# Designing a minibinder against HypA

The target is hydrogenase maturation factor HypA from Bacillota.

Target sequence: MHELAVTEGMLKVVLRHAELNRAKQVVAITLQIGEMTDIVDEWLRRYFDYLSRGTIAEGAEITIRRTPAVFCCEDCGAEYVVNIKAGDGFSCPECGTNKVDLVSGREFLVQELKVI

Starting minibinder: GTIRLPPPNRRLKLKYREGGETYDFRVIITIVIPGLDVTFRARDFVLVVNVLDYLEEDDPDRYEVEVIRATRDGEPVEVSLEIIRALLRLVEAQ

Folding the sequences together gives this model.
């Protein structure tokens, strides 16, 4: 269900931008999806195939670019990658503080469209 | 033809004045379809909001805001929608 709603929102963004540019068809979509999201590629592709039927985006090739979870320490300014799949903690590796910001890894966005 | 959409993730510095005090915010903006995750942080103050994307309007006060987290010195704090919208307008002016 989460993938369905997100895919529907993504398709709306795709169709809006394609329409503003007077495209006749969307042939490729490049997505940027952070590793801190719950998005499963296969379910996103299946929901897209279903939702795009009858639209100018039907049959478009989807390329997914995954981005790592990157944090920045408030106290020392270190930037570091957290391996979510390995279960790593989020605290700063240099000073141990929990005062850290997620600077990358939660995004879900359309990066680029190829149209005709 | 290729249509490129806005780049992901922006980091900004924002000065905000209220009640004679000046706040130096670090702002992190992450595009999340259909909206934005916006984090404001200054010293021990953290405010994380989800801004639902409302694309058709010319009125920036029309967007929907969900407060995800608001703390001061690690303790929950209430932040009025008026303040949140003022901060977002300053972000948009960047």
């Amino acid at each position: 269900m989460h993938e369905l709603a997100v895919t529907e929102g993504m398709l709306k963004v795709v169709l809006r931008h394609a329409e503003l540019n007077r495209a006749k068809q969307v042939v490729a979509i490049t997505l940027q999806i952070g590793e801190m999201t719950d998005i499963v590629d296969e379910w996103l592709r299946r929901y897209f195939d279903y939702l795009s039927r009858g639209t100018i985006a039907e049959g478009a090739e989807i390329t997914i670019r995954r981005t790592p979870a990157v944090f920045c320490c408030e106290d020392c300014g270190a930037e570091y990658v957290v391996n979510i799949k390995a279960g790593d903690g989020f605290s700063c590796p240099e000073c141990g503080t929990n005062k850290v910001d997620l600077v990358s890894g939660r995004e879900f966005l359309v990066q680029e469209l190829k149209v005709i | 033809g290729t249509i490129r959409l806005p780049p992901p993730n922006r980091r900004l510095k924002l000065k905000y004045r209220e009640g004679g005090e000046t706040y130096d915010f670090r702002v992190i903006i992450t595009i999340v379809i259909p909206g934005l995750d916006v984090t404001f942080r200054a010293r021990d103050f953290v405010l994380v909001v989800n801004v639902l994307d409302y694309l058709e309007e010319d009125d920036p006060d029309r967007y929907e805001v969900e407060v995800i987290r608001a703390t001061r010195d690690g303790e929950p704090v209430e932040v009025s929608l008026e303040i949140i919208r003022a901060l977002l307008r300053l972000v948009e002016a960047q």

Every structure and binding outcome described here comes from computation, not from experiment.

## The binder's first strand

The first mutant, L5I+E56Q, is about as likely to bind as the starting design, by the model. On the binder's first strand, I5 rests against target H17 and V110 and makes a backbone hydrogen bond to Q111, just as leucine does. Loop position 56 only grazes the target as either residue. The starting sequence remains the working design, the best so far, on which each new mutant is built and against which it is judged.

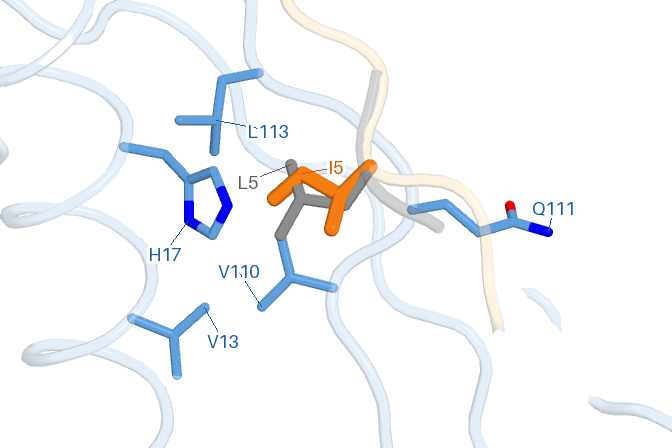
L5I beside target H17, V110 and Q111, with the old side chain gray, the new one orange and target residues blue. Throughout, dashed lines are the polar contacts of just the one model drawn; a bond that most other predictions lack is treated as absent in the text.

I3S+R41E is predicted to be far less likely to bind, and no reliable complex emerges. Binder I3 normally lies against target N21, L113 and V115, while R41, on the fourth strand, forms salt bridges with target E74 and D101. Serine offers little nonpolar surface, and glutamate would face two like charges. Either could explain the drop, and neither is kept.

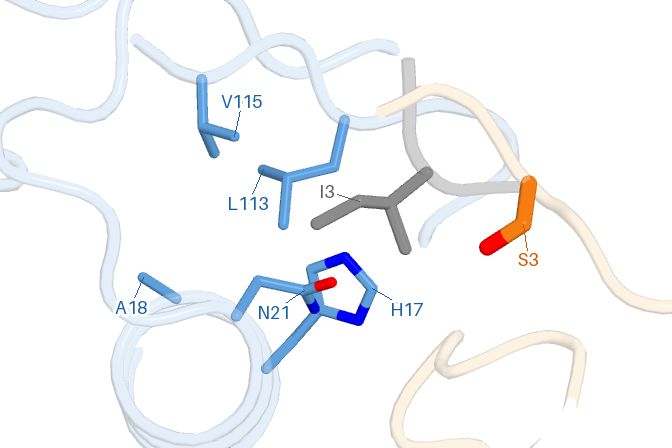
I3S near target N21, L113 and V115.

## Around target R106 and V13

D37Y makes binding more likely, by the model, and enters the working design. On the binder's fourth strand, D37 forms a salt bridge with target R106, whereas Y37 has no consistent partner here. Other contacts shift, with binder L55 reaching target V13 and binder R41 losing its bridge to target E74. The contacts give no clear reason for the gain, but this salt bridge to R106 appears dispensable.

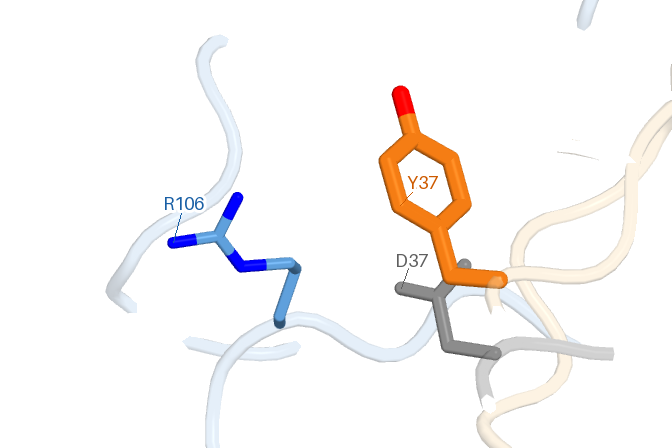
D37Y beside target R106.

With L55Y, the model finds binding far less likely. The binder's loop leucine sits against target V13, but tyrosine finds no lasting contact, and neighboring E56 loses a salt bridge to target K12. The larger ring may unsettle this loop in the present design, so L55 stays.

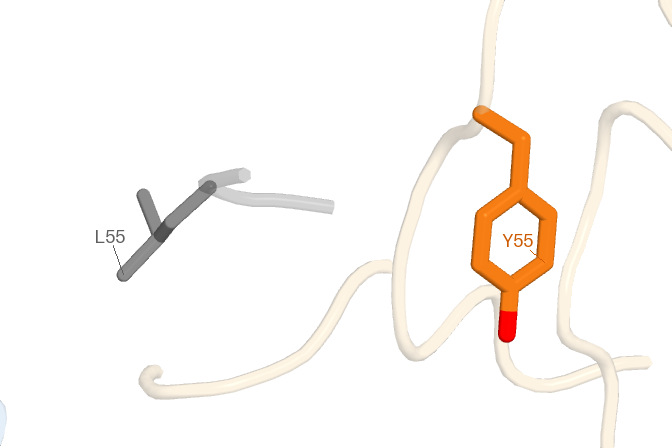
L55Y with the old binder laid onto the new pose, and no target residue near enough to draw.

## Position 33 and the binder's framework

T2Q+I33Q is also far less likely to bind in the prediction. Binder I33, just past the third strand, nestles among target G9, V13, F108 and L109. Glutamine keeps the backbone hydrogen bond to F108 and adds a bond to the backbone of target V110, but leaves G9. Binder Q2 gains a hydrogen bond to target E112. These new bonds may not repay the cost of putting a polar group in a greasy site, although the two swaps cannot be separated. Both are dropped.

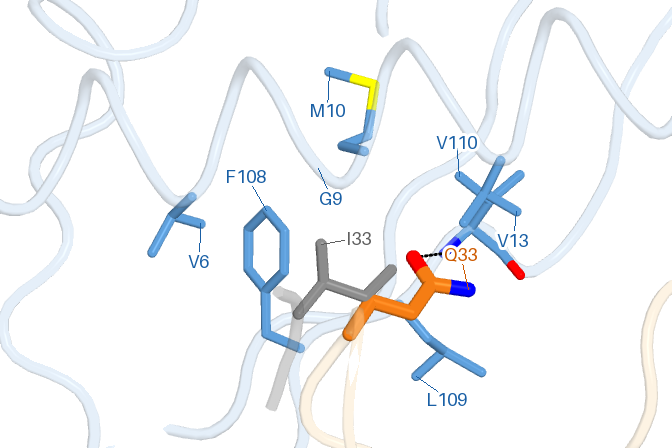
I33Q among target G9, V13, F108, L109 and V110.

The model rates I3L+I33V less likely to bind, so the working design stands. Binder L3 retains isoleucine's partners. The shorter V33 trades target G9 for M10, and binder E56 loses its bridge to target K12. The contacts leave the cause unclear, but even swaps that preserve hydrophobic character can cost something.

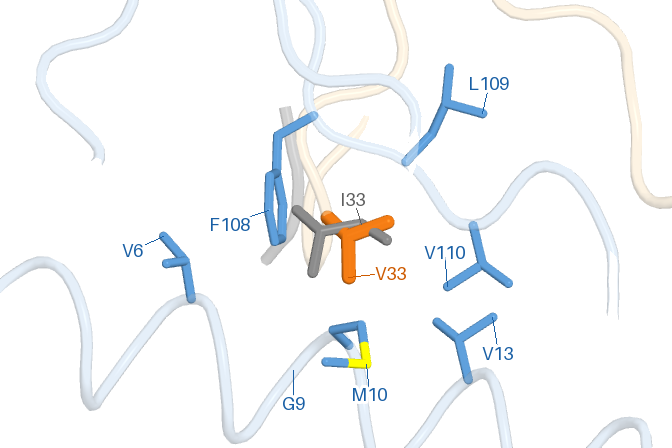
I33V near target G9, M10, V13 and F108.

L81A leaves the predicted chance of binding about the same and is not adopted. Position 81 is in the binder's helix, where neither residue makes steady contact with the target.

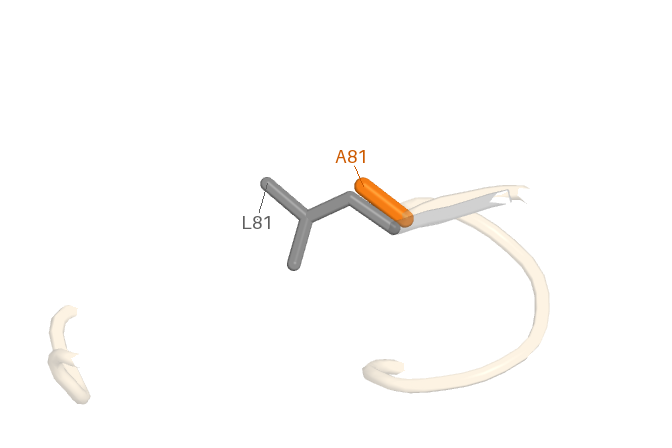
L81A with the old binder laid onto the new pose, and no target residue within drawing range.

On its own, I33W makes binding far less likely, by the model, and yields no trustworthy pose. Binder I33 fits between a target helix, at G9 and V13, and a target strand, at F108 and L109. Tryptophan is probably too bulky for that space, and isoleucine is retained.

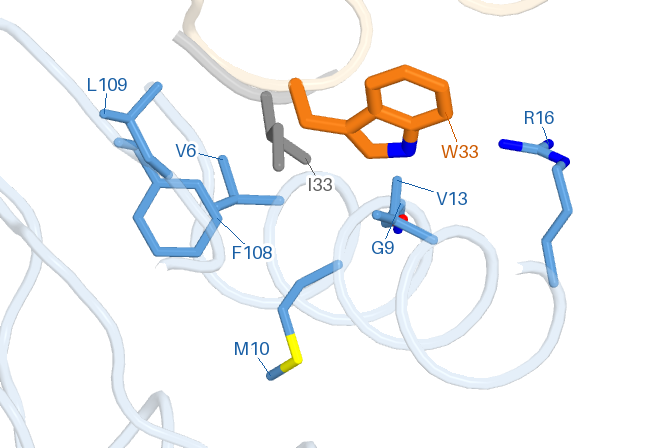
I33W near target G9, V13, F108 and L109.

## The binder's third strand

R26M+P34V is computed to be far less likely to bind, again without a dependable complex. Binder R26 forms salt bridges with target E74 and D101, which neutral methionine cannot replace. Binder P34 rests on target V6, and valine would also loosen the loop's backbone. Either loss could matter, and both original residues stay.

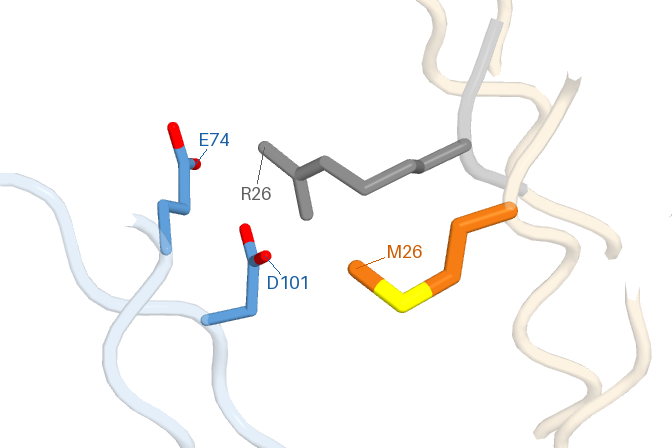
R26M beside target E74 and D101.

For V32I+L55Y, modelled binding is far less likely. Binder V32 leans on target R106, while I32 only brushes R106, E107 and F108. Binder Y55 again loses target V13. Since L55Y alone causes a large drop in this same design, the mutant says little about V32I. It is set aside.

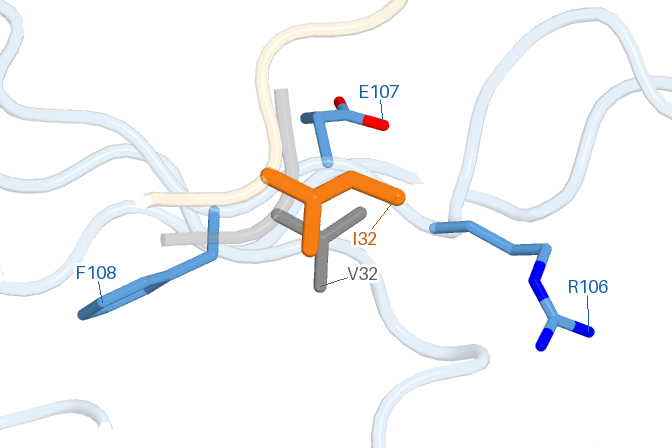
V32I near target R106, E107 and F108.

N9Q+T30P comes out far less likely to bind as well, and the model cannot place it with confidence. Binder N9, on the second strand, only skims the target, whereas T30 lies against target E107. Proline lacks a backbone NH and may distort the strand just before binder I31 pairs with target F108. That makes it the likelier cause, though it is not tested alone. Neither swap carries forward.

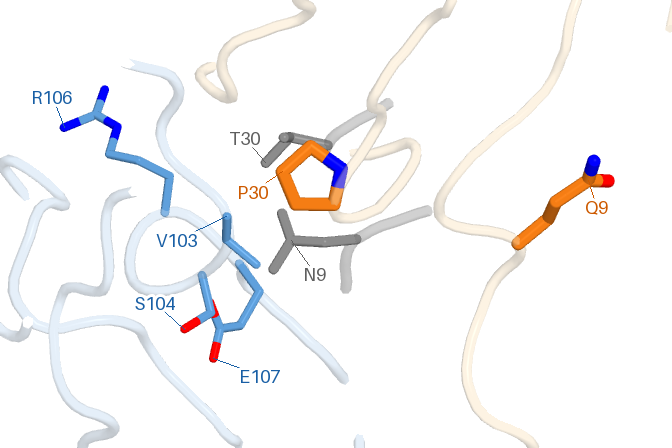
T30P and N9Q near target V103, S104, R106 and E107.

## The patch at target V13 and H17

By the model, L5W+E56Q is less likely to bind and is not kept. Binder W5 extends beyond leucine's partners, target H17 and V110, to lie against V13, Q111 and L113. However, Q56 gives up the salt bridge to target K12, and binder I3 loses target V115. The earlier mutant containing E56Q had no such bridge to lose, so either swap could be responsible here.

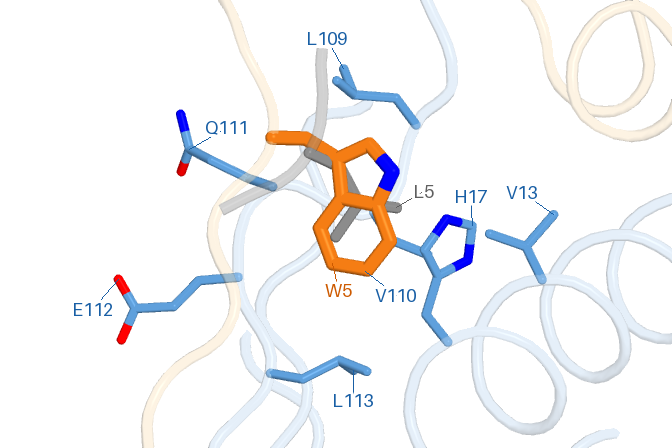
W5, from L5W, among target V13, H17, V110, Q111 and L113.

L5F+P8G is more likely to bind, according to the model, and becomes the working design. Binder F5 reaches the same target residues as tryptophan, with a smaller ring, and keeps the backbone bond to Q111. G8 largely releases proline's contacts with target E107 and L109, while binder N9 now touches target S104 and hydrogen-bonds to E107. Better filling of the patch and a freer loop may both help, so the credit belongs to the pair.

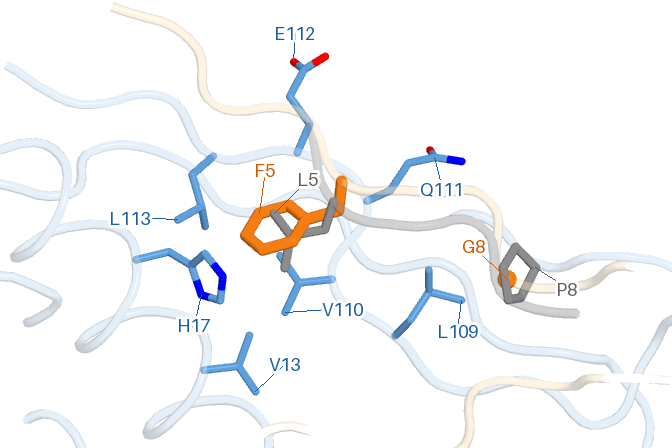
L5F and P8G near target V13, H17, L109, V110 and L113.

Tried in this new background, L55Y leaves binding about as likely as before in the model. Binder L55 now touches target V13 and makes a backbone hydrogen bond to target R16. Tyrosine loses that bond but this time holds on to V13. Its effect therefore seems to depend on whether the surrounding design lets it keep that contact. Leucine stays.

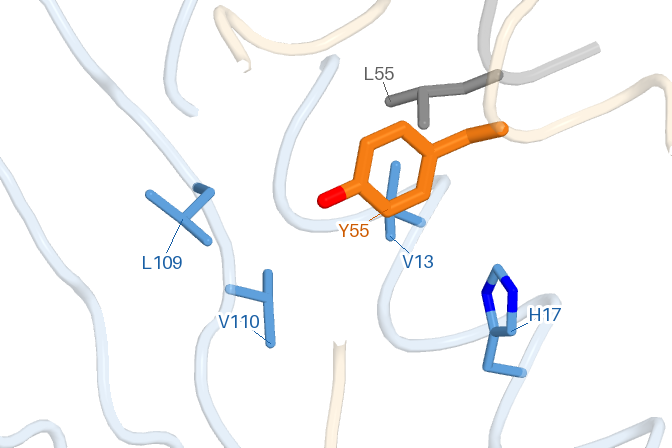
L55Y beside target V13, H17, L109 and V110.

## Between target H2 and R106

With V32Y+I68E, the binder is predicted to be far more likely to bind, and both swaps join the working design. Binder V32 makes only glancing contacts at this stage. Y32 lies against target V6, T37, I39 and F108 and hydrogen-bonds to H2, a setting suited to a nonpolar ring with a polar tip. On the binder's sixth strand, I68 has no steady partner, but E68 forms a salt bridge with target R106. Either or both may drive the gain, which comes despite binder L55 leaving the target's V13 and R16, and R41 losing its bridge to target E74.

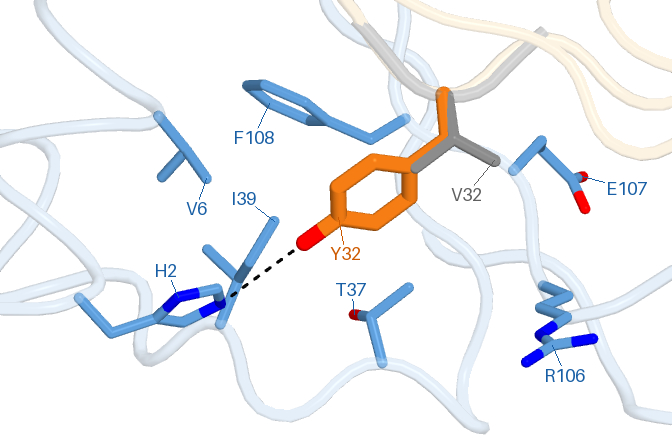
V32Y among target H2, V6, T37, I39 and F108.

Y37F produces no real change in the modelled likelihood of binding and is not adopted. Binder Y37 by now rests against target R106, and phenylalanine does likewise, suggesting that the hydroxyl adds little.

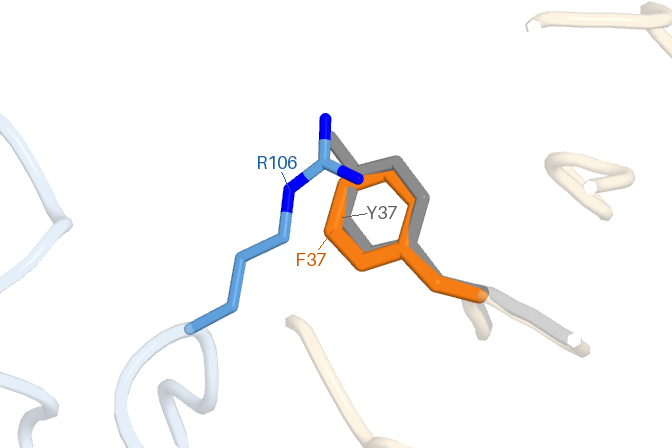
Y37F beside target R106.

## What HypA wants from a binder

The best design carries L5F+P8G+V32Y+D37Y+I68E. It has a confidently predicted interface and, by the model, is far more likely to bind than the starting design.

Final minibinder: GTIRFPPGNRRLKLKYREGGETYDFRVIITIYIPGLYVTFRARDFVLVVNVLDYLEEDDPDRYEVEVERATRDGEPVEVSLEIIRALLRLVEAQ

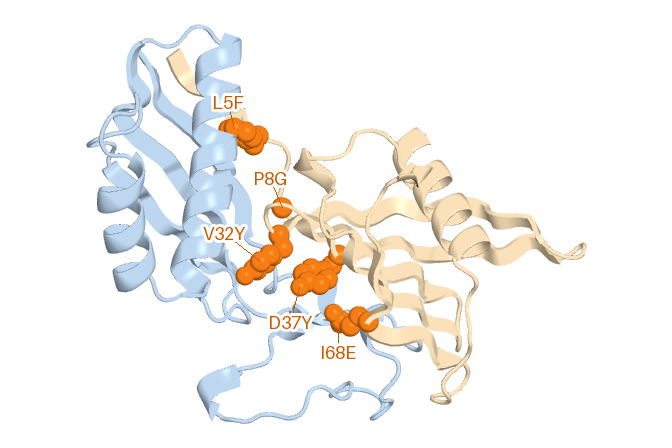
The final complex, with the target pale blue, the binder pale orange and side chains that differ from the start as orange spheres.

The predictions favor a binder anchored by backbone pairing, with its positions 1, 3 and 5 bonding to target V115, L113 and Q111, and positions 31 and 33 to target F108. On that frame they favor well-fitted nonpolar side chains: isoleucine at 3 and 33, and phenylalanine at 5, accompanied by glycine at 8. Tyrosine at 32 and glutamate at 68, tested only together, engage the site by target H2 and the charge of target R106. Either tyrosine or phenylalanine serves at 37, and arginines at 26 and 41 complement the target's acidic E74 and D101.

The clearest thing to avoid is tryptophan at binder position 33, while tyrosine at 55 is neutral at best. Paired swaps also counsel against a small polar residue at 3, glutamine at 33, proline at 30, and removing or reversing the positive charges at 26 and 41. Throughout, the predictions favor side chains whose size and chemistry suit their site, and added contacts alone do not ensure a gain.